# Nanobody variants against a Bacillota protein annotated as tRNA-Val4

This site mixes acidic side chains, exposed strand backbone, and aromatic and aliphatic patches. The chemical problem is to cover the nonpolar surface while giving new partners to the polar groups that lose their water.

Target sequence: MKYYYEFNKDRLGNTRIVLPEKLSLFADFIEDISTVDEVDEYIGYIQNVINSRYIDFEITLNATSVIIKKEVTIVEHHYRIEEPHNSTMETEEFLKMLFLWRENC

Starting nanobody (VHH): QLQLVESGGGLVQAGGSLRLSCTASGFAPGMGWFRQGPGKEREFVASISWTSTYTYYADSVKGRFTISRDNAKNTLYLQMNSLKSEDTAVYYCAAAEGRRSSNEGVYDYWGKGTRVTVSS

Backbone model:
């Protein structure tokens, strides 16, 4: 994992991921994934984009979407007016982050 | 059950324009346009991100077609300009719950289609 990460629990026992501030929108997306089955489904979509079976793939959750391209993944916030309302990271690193979430959610 | 209703198809001369609409019966963040020409397999035409910031087009329509969406109305649009006889097809709206791709296999819901015929 190229980026700093840390897992902790909130007051309700929900797992949280702490990422560098420029990647905090990815934490918002990841924390909305509630089951291992959902994480596994999303990992499969990312792998299909990396393997060029899909040109792109978008996953939309409650407050955020990710747009997955072969090299770069973009996260967007649906409701945020103030910048930043999107962020990017390498798709391979986003895949690694989902594998880590799978182990800790 | 999510339902999709396309409209706006018709007969048009080459070089002309048409605007297609697709209204979803409920929440449908993942939407796209596909088409099937005579004797051809169904192919991707265009899709648009939930926020409308990113658009994706098949090479054959890029620069001539413009996709847009109105999330308040659950409606997807396709503006088709500079139409060619090769654009003759049944145009299908497709939707998935929270997923969008150029790959038709990710879509669970499909409209009945609207026919576009481009005469030379």
């Amino acid at each position: 994992m190229k980026y700093y990460y840390e897992f902790n629990k909130d007051r309700l026992g929900n797992t949280r991921i702490v990422l560098p501030e420029k990647l905090s929108l990815f934490a918002d997306f990841i924390e909305d994934i509630s089951t291992v089955d959902e994480v596994d489904e999303y990992i499969g979509y990312i792998q299909n984009v990396i393997n060029s079976r899909y040109i792109d793939f978008e996953i939309t959750l409650n407050a955020t979407s990710v747009i997955i391209k072969k090299e770069v993944t973009i996260v967007e916030h649906h409701y945020r007016i103030e910048e930043p309302h999107n962020s990017t990271m390498e798709t391979e690193e986003f895949l690694k982050m989902l594998f880590l979430w799978r182990e800790n959610c | 059950q999510l339902q999709l209703v396309e409209s706006g198809g018709g007969l048009v001369q080459a070089g002309g324009s048409l605007r297609l609409s697709c209204t979803a019966s409920g929440f449908a963040p993942g939407m796209g346009w596909f088409r099937q020409g005579p004797g051809k397999e169904r192919e991707f035409v265009a899709s648009i991100s939930w926020t409308s910031t990113y658009t994706y087009y098949a090479d054959s329509v890029k620069g001539r077609f413009t996709i847009s969406r109105d999330n308040a109305k659950n409606t997807l649009y396709l503006q088709m300009n500079s139409l060619k006889s090769e654009d003759t097809a049944v145009y299908y709206c497709a939707a998935a719950e929270g997923r969008r791709s150029s790959n038709e296999g990710v879509y669970d819901y499909w409209g009945k289609g609207t026919r576009v015929t481009v005469s030379s």

Numbering is sequential along each chain and follows no antibody scheme. All structures and outcomes here are computed, with nothing measured in a laboratory. Each step mutates the running best, initially the starting binder, and is compared with it.

## Step 1: p.Ser101Asp

With p.Ser101Asp, the binder may well bind far less avidly, the prediction says. Ser101 hydrogen-bonds to the backbone of target Asp56 and rests against target Phe57. The variant cannot be placed reliably, so its contacts offer no explanation. Serine stays.

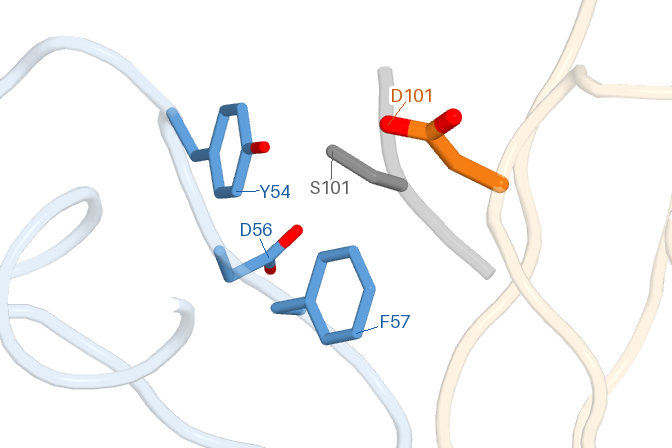
Binder p.Ser101Asp, with the old side chain in gray, the new one in orange, and target Tyr54, Asp56 and Phe57 in blue. Dashes in these pictures mark polar contacts in a single prediction; the text goes by what most predictions agree on, which may be fewer bonds.

## Step 2: p.Thr51Asn

The thing to know about p.Thr51Asn is that it weakens the predicted interaction. Thr51 touches and hydrogen-bonds to target Glu76, whereas the variant has no dependable pose. Asparagine can also donate hydrogen bonds, but perhaps with unsuitable geometry here. Threonine is kept.

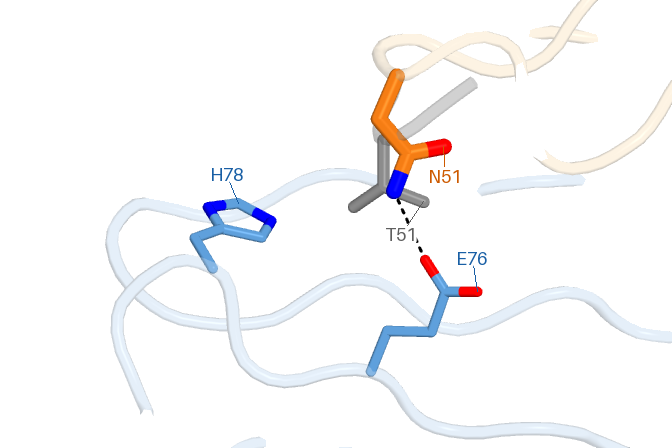
Binder p.Thr51Asn beside target Glu76 and His78.

## Step 3: p.Tyr56Phe

Owing to p.Tyr56Phe, the modelled complex strengthens greatly. Binder Tyr56 lies against target Asp56 and Lys69, and phenylalanine keeps only the Asp56 contact. Removing the hydroxyl may spare the cost of burying a polar group without a partner. This variant becomes the running best.

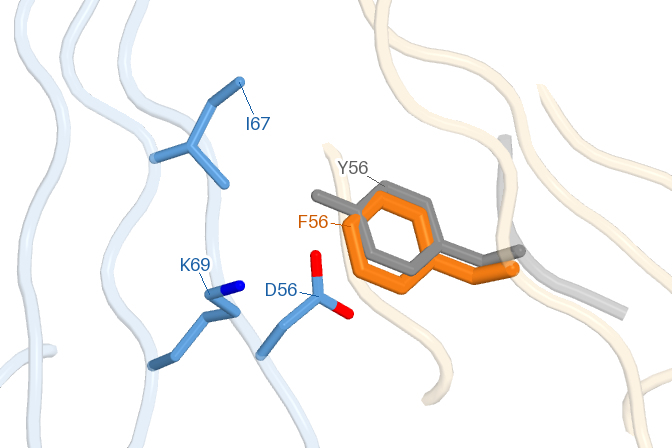
Binder p.Tyr56Phe with target Asp56, Ile67 and Lys69.

## Step 4: p.Tyr54Phe

The predicted outcome of p.Tyr54Phe is a less stable complex. Either ring sits against target Ile67, Ile74 and Glu76, so these contacts do not explain the loss. The same chemical change can fare differently at neighbouring positions, and the binder keeps Tyr54.

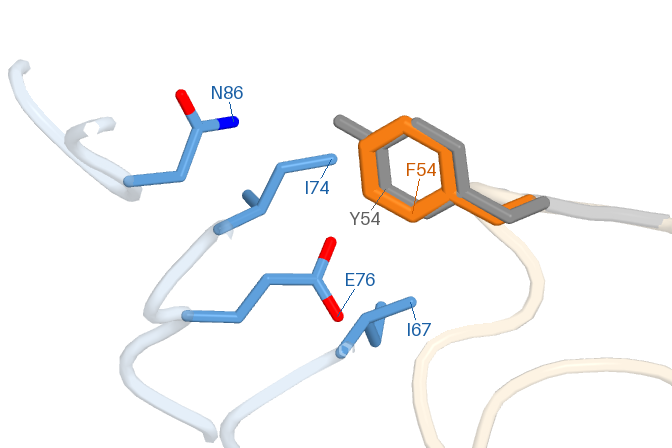
Binder p.Tyr54Phe with target Ile67, Ile74, Glu76 and Asn86.

## Step 5: p.Ile48Arg

According to the structural model, p.Ile48Arg sharply decreases binding. Ile48 only grazes target Glu58, and arginine finds no lasting partner. Some contacts appear elsewhere, but binder Pro29 loses target Thr60, and binder Trp50 loses target Glu58 and His78. A charge at this normally inward-facing framework position may disturb the neighbouring loop. Isoleucine stays.

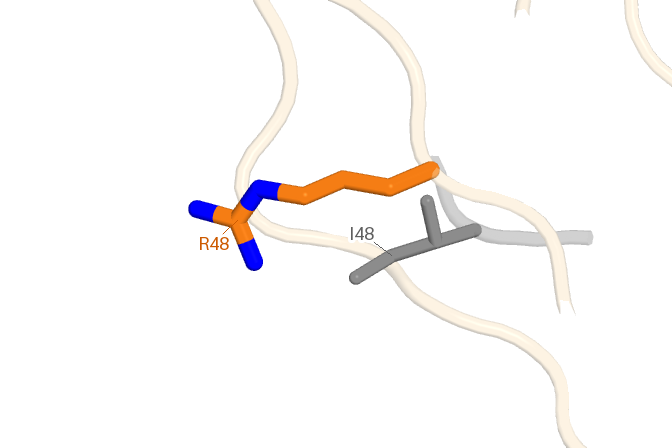
Binder p.Ile48Arg, with no target residue near enough to draw.

## Step 6: p.Val106Tyr

With p.Val106Tyr, the binder is expected to bind much less avidly. Val106 makes a nonpolar contact with target Phe57, while the variant finds no convincing placement. Tyrosine may be too bulky for this space, and valine is retained.

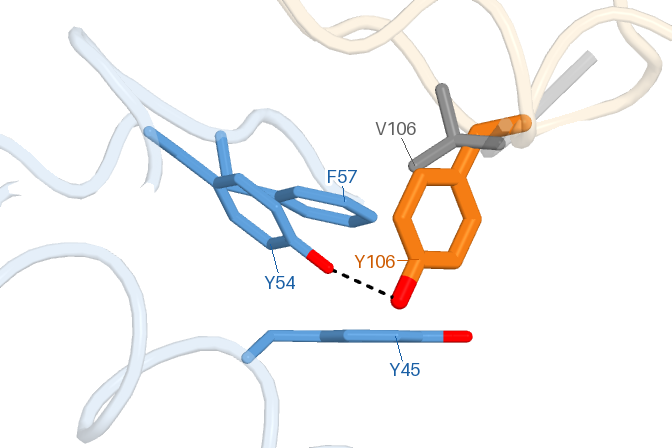
Binder p.Val106Tyr near target Tyr45, Tyr54 and Phe57.

## Step 7: p.Arg99Asn

The point about p.Arg99Asn is that it greatly weakens the computed interaction. In the running best, Arg99 lies against target Tyr45 and Phe57. Asparagine keeps the Phe57 contact but exchanges packing against Tyr45 for a hydrogen bond. A short polar side chain probably covers these rings poorly. Arginine stays.

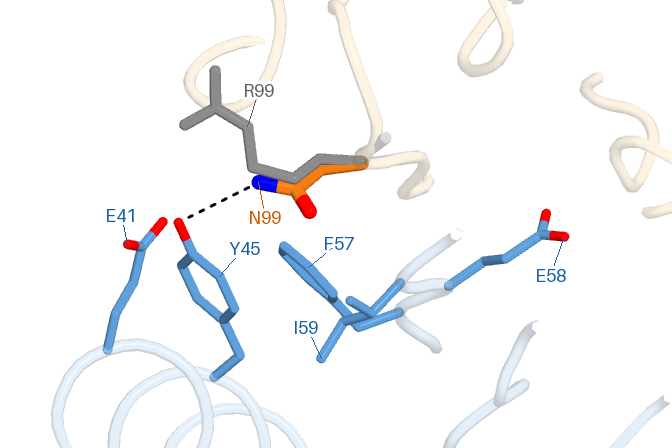
Binder p.Arg99Asn with target residues including Glu41, Tyr45 and Phe57.

## Step 8: p.Arg100Tyr

Owing to p.Arg100Tyr, the predicted complex weakens severely. Arg100 forms salt bridges with target Asp56 and Glu58 and pairs its backbone with that of Glu58. The variant has no trustworthy pose, plausibly because a neutral ring cannot balance those acids. It is dropped.

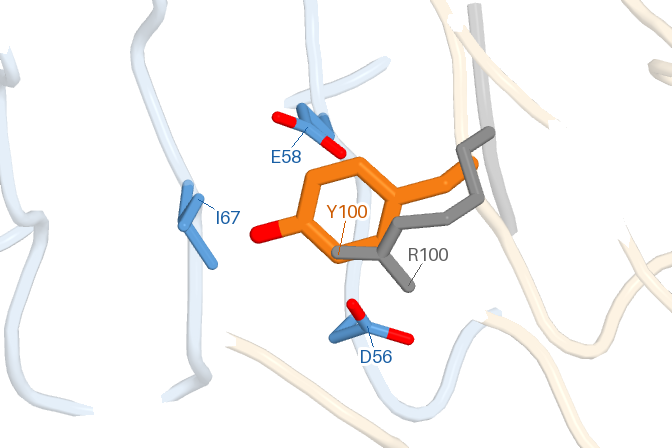
Binder p.Arg100Tyr laid onto the earlier design's pose, with target Asp56, Glu58 and Ile67.

## Step 9: p.Phe56Arg

The computed outcome of p.Phe56Arg is a strongly destabilized complex. Binder Phe56 rests on target Asp56, yet offering that acid a positive partner leaves the binder's placement uncertain. The ring's shape and nonpolar surface may matter more than charge pairing. Phenylalanine stays.

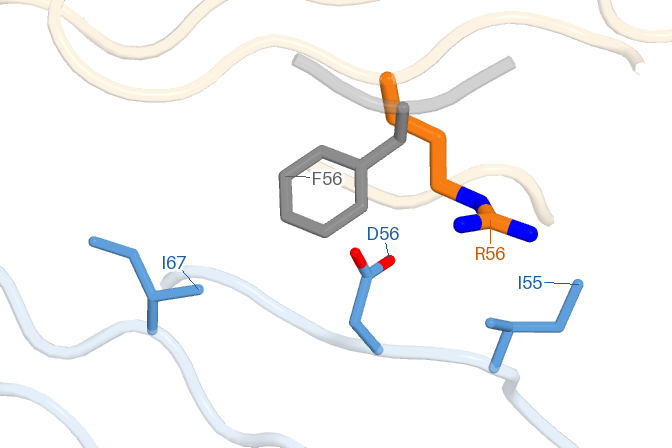
Binder p.Phe56Arg with target Ile55, Asp56 and Ile67.

## Step 10: p.Phe56Asp

According to the model, p.Phe56Asp greatly decreases binding. A carboxylate replaces the ring beside target Asp56, and the like charges probably repel. Binder Arg100 also loses its salt bridge to that residue, and binder Trp50 its backbone hydrogen bond to target Glu58. The mutation is discarded.

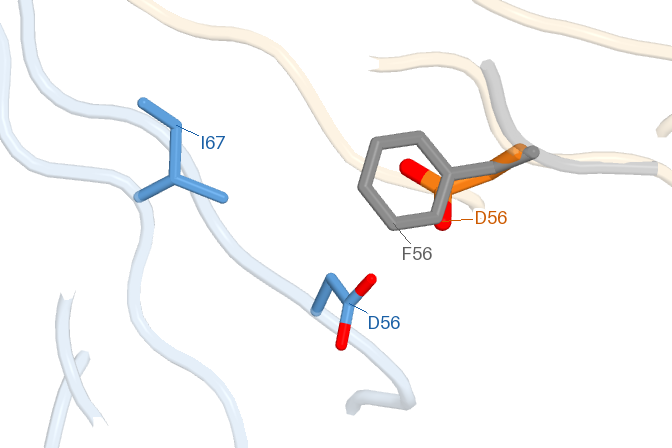
Binder p.Phe56Asp beside target Asp56 and Ile67.

## Step 11: p.Arg99Met

With p.Arg99Met, the binder is predicted to bind less avidly. Methionine preserves the packing against target Tyr45 and Phe57. Elsewhere, binder Phe44 and Asn103 gain contacts while Pro29 leaves target Thr60. The loss is milder than with asparagine, suggesting that length helps and that arginine's charged tip adds something more. Arg99 remains.

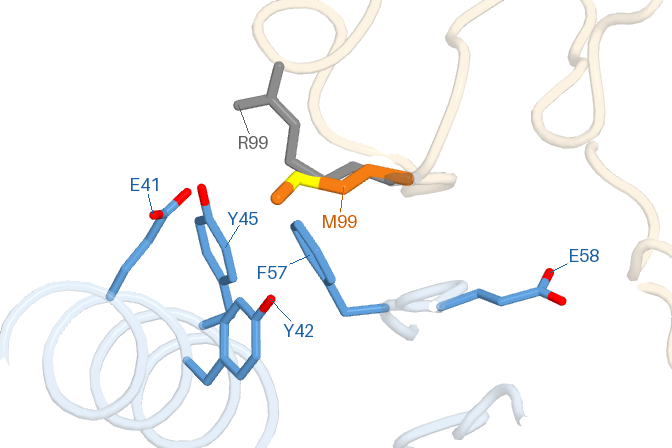
Binder p.Arg99Met with target residues including Glu41, Tyr45 and Phe57.

## Step 12: p.Arg100Asp

The thing to know about p.Arg100Asp is that it severely weakens the modelled interaction. Aspartate cannot reproduce arginine's salt bridges to target Asp56 and Glu58 and would likely repel both. No reliable pose emerges, and arginine stays.

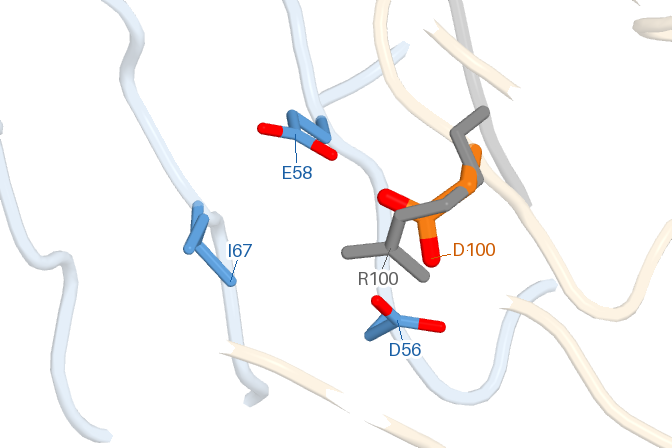
Binder p.Arg100Asp superposed on the earlier design's pose, with target Asp56, Glu58 and Ile67.

## Step 13: p.Ser49Asn

Owing to p.Ser49Asn, the computed complex weakens. Ser49 merely brushes target Glu58 and Ile67, whereas asparagine presses against Ile67. Binder Phe44 and Asn103 gain contacts, but Pro29 leaves target Thr60, Trp50 loses its bond to target Glu58, and Thr51 its packing against target Glu76. The extra bulk may displace its neighbours. Serine is kept.

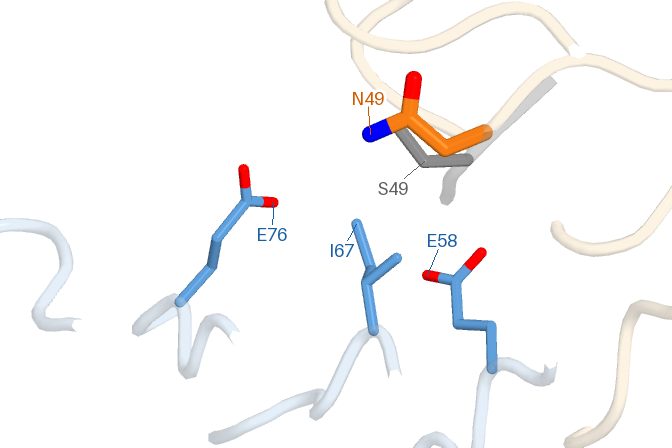
Binder p.Ser49Asn with target Glu58, Ile67 and Glu76.

## Step 14: p.Gly98Asn

The predicted outcome of p.Gly98Asn is a more stable complex. Both residues form a backbone-to-backbone hydrogen bond with target Thr60, and binder Thr51 now also touches target His78. Replacing flexible glycine may steady the loop against the target strand. Asn98 joins Phe56 in the running best.

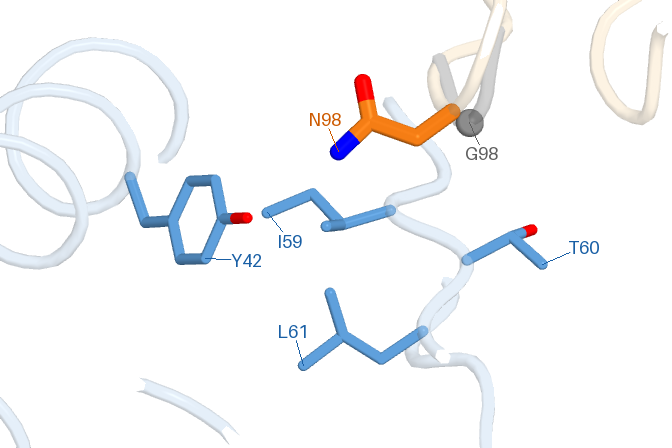
Binder p.Gly98Asn with target Tyr42, Ile59, Thr60 and Leu61.

## Step 15: p.Ser101Asp

According to the structural model, p.Ser101Asp now increases binding. Serine touches target Phe57 and bonds to the backbone of target Asp56. Aspartate lies against target Tyr54 and Phe57 and hydrogen-bonds to the target backbone at Ile55, Asp56 and Phe57. Binder Arg100 and Ser102 gain contacts too, although Arg99 leaves target Tyr45.

Backbone NH groups suit a carboxylate, which may outweigh the nearby charge of target Asp56. Unlike in step 1, the binder carries Phe56 and Asn98, and either or both could account for the reversal. Asp101 is carried forward.

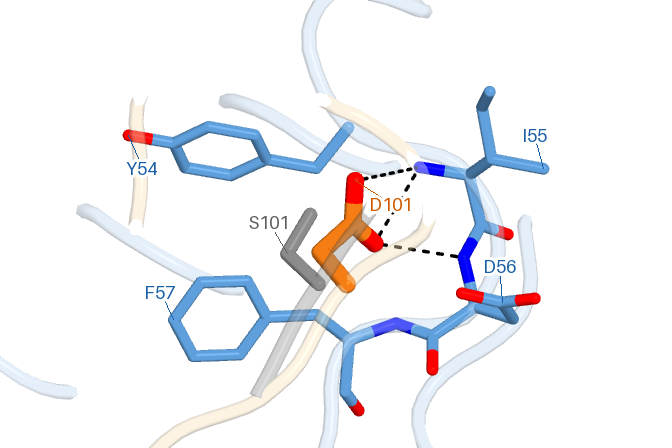
Binder p.Ser101Asp with target Tyr54, Ile55, Asp56 and Phe57.

## Step 16: p.Arg100Ser

With p.Arg100Ser, the binder is expected to bind far less avidly. Arg100 engages target Asp56 and Glu58 through both their side chains and their backbone. Serine lacks the reach and charge, which probably explains why the variant has no settled pose. Arginine stays.

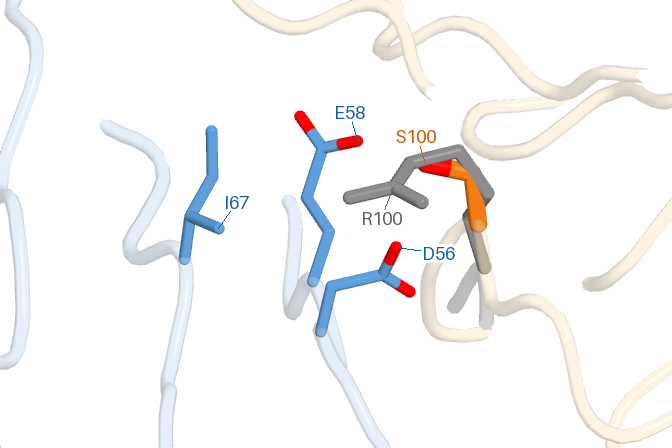
Binder p.Arg100Ser laid onto the earlier design's pose, with target Asp56, Glu58 and Ile67.

## Step 17: p.Asn98Arg

The point about p.Asn98Arg is that it leaves the predicted interaction about the same. Arginine keeps the backbone bond to target Thr60 and adds a salt bridge to target Glu38, a hydrogen bond to Tyr42 and packing against Leu61. The cost of ordering and desolvating a long side chain may cancel these gains. Asn98 is retained.

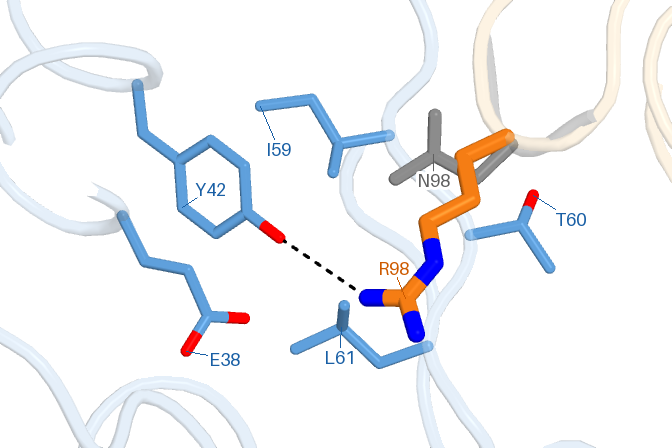
Binder p.Asn98Arg with target residues including Glu38, Tyr42, Thr60 and Leu61.

## The final design

The overall best combines p.Tyr56Phe, p.Gly98Asn and p.Ser101Asp. It ranks far above the start, with a confidently predicted interface.

Final sequence: QLQLVESGGGLVQAGGSLRLSCTASGFAPGMGWFRQGPGKEREFVASISWTSTYTFYADSVKGRFTISRDNAKNTLYLQMNSLKSEDTAVYYCAAAENRRDSNEGVYDYWGKGTRVTVSS

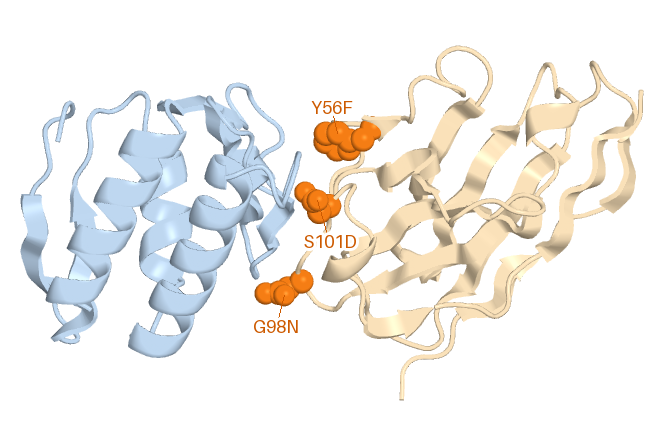
The whole final complex, with the target pale blue, the binder pale orange, and side chains that differ from the start as orange spheres.

## What this target wants from a binder

The predictions favor a binder loop that follows the target from Tyr54 to Thr60. Binder position 100 needs arginine to pair with target Asp56 and Glu58. Position 98 bonds through its backbone and accepts asparagine or arginine, while 99 prefers a long side chain, arginine above methionine, against target Phe57. Aspartate at 101 suits the target backbone in a binder carrying Phe56 and Asn98, though not in the starting design.

On the binder's neighbouring loop, the predictions favor Thr51 beside target Glu76, Tyr54 over target Ile67 and Ile74, and a ring without a hydroxyl at position 56. They disfavor either charge at binder position 56, arginine at 48, and added bulk at 49 or 106. Additional contacts alone do not guarantee stronger predicted binding, especially when existing ones are lost.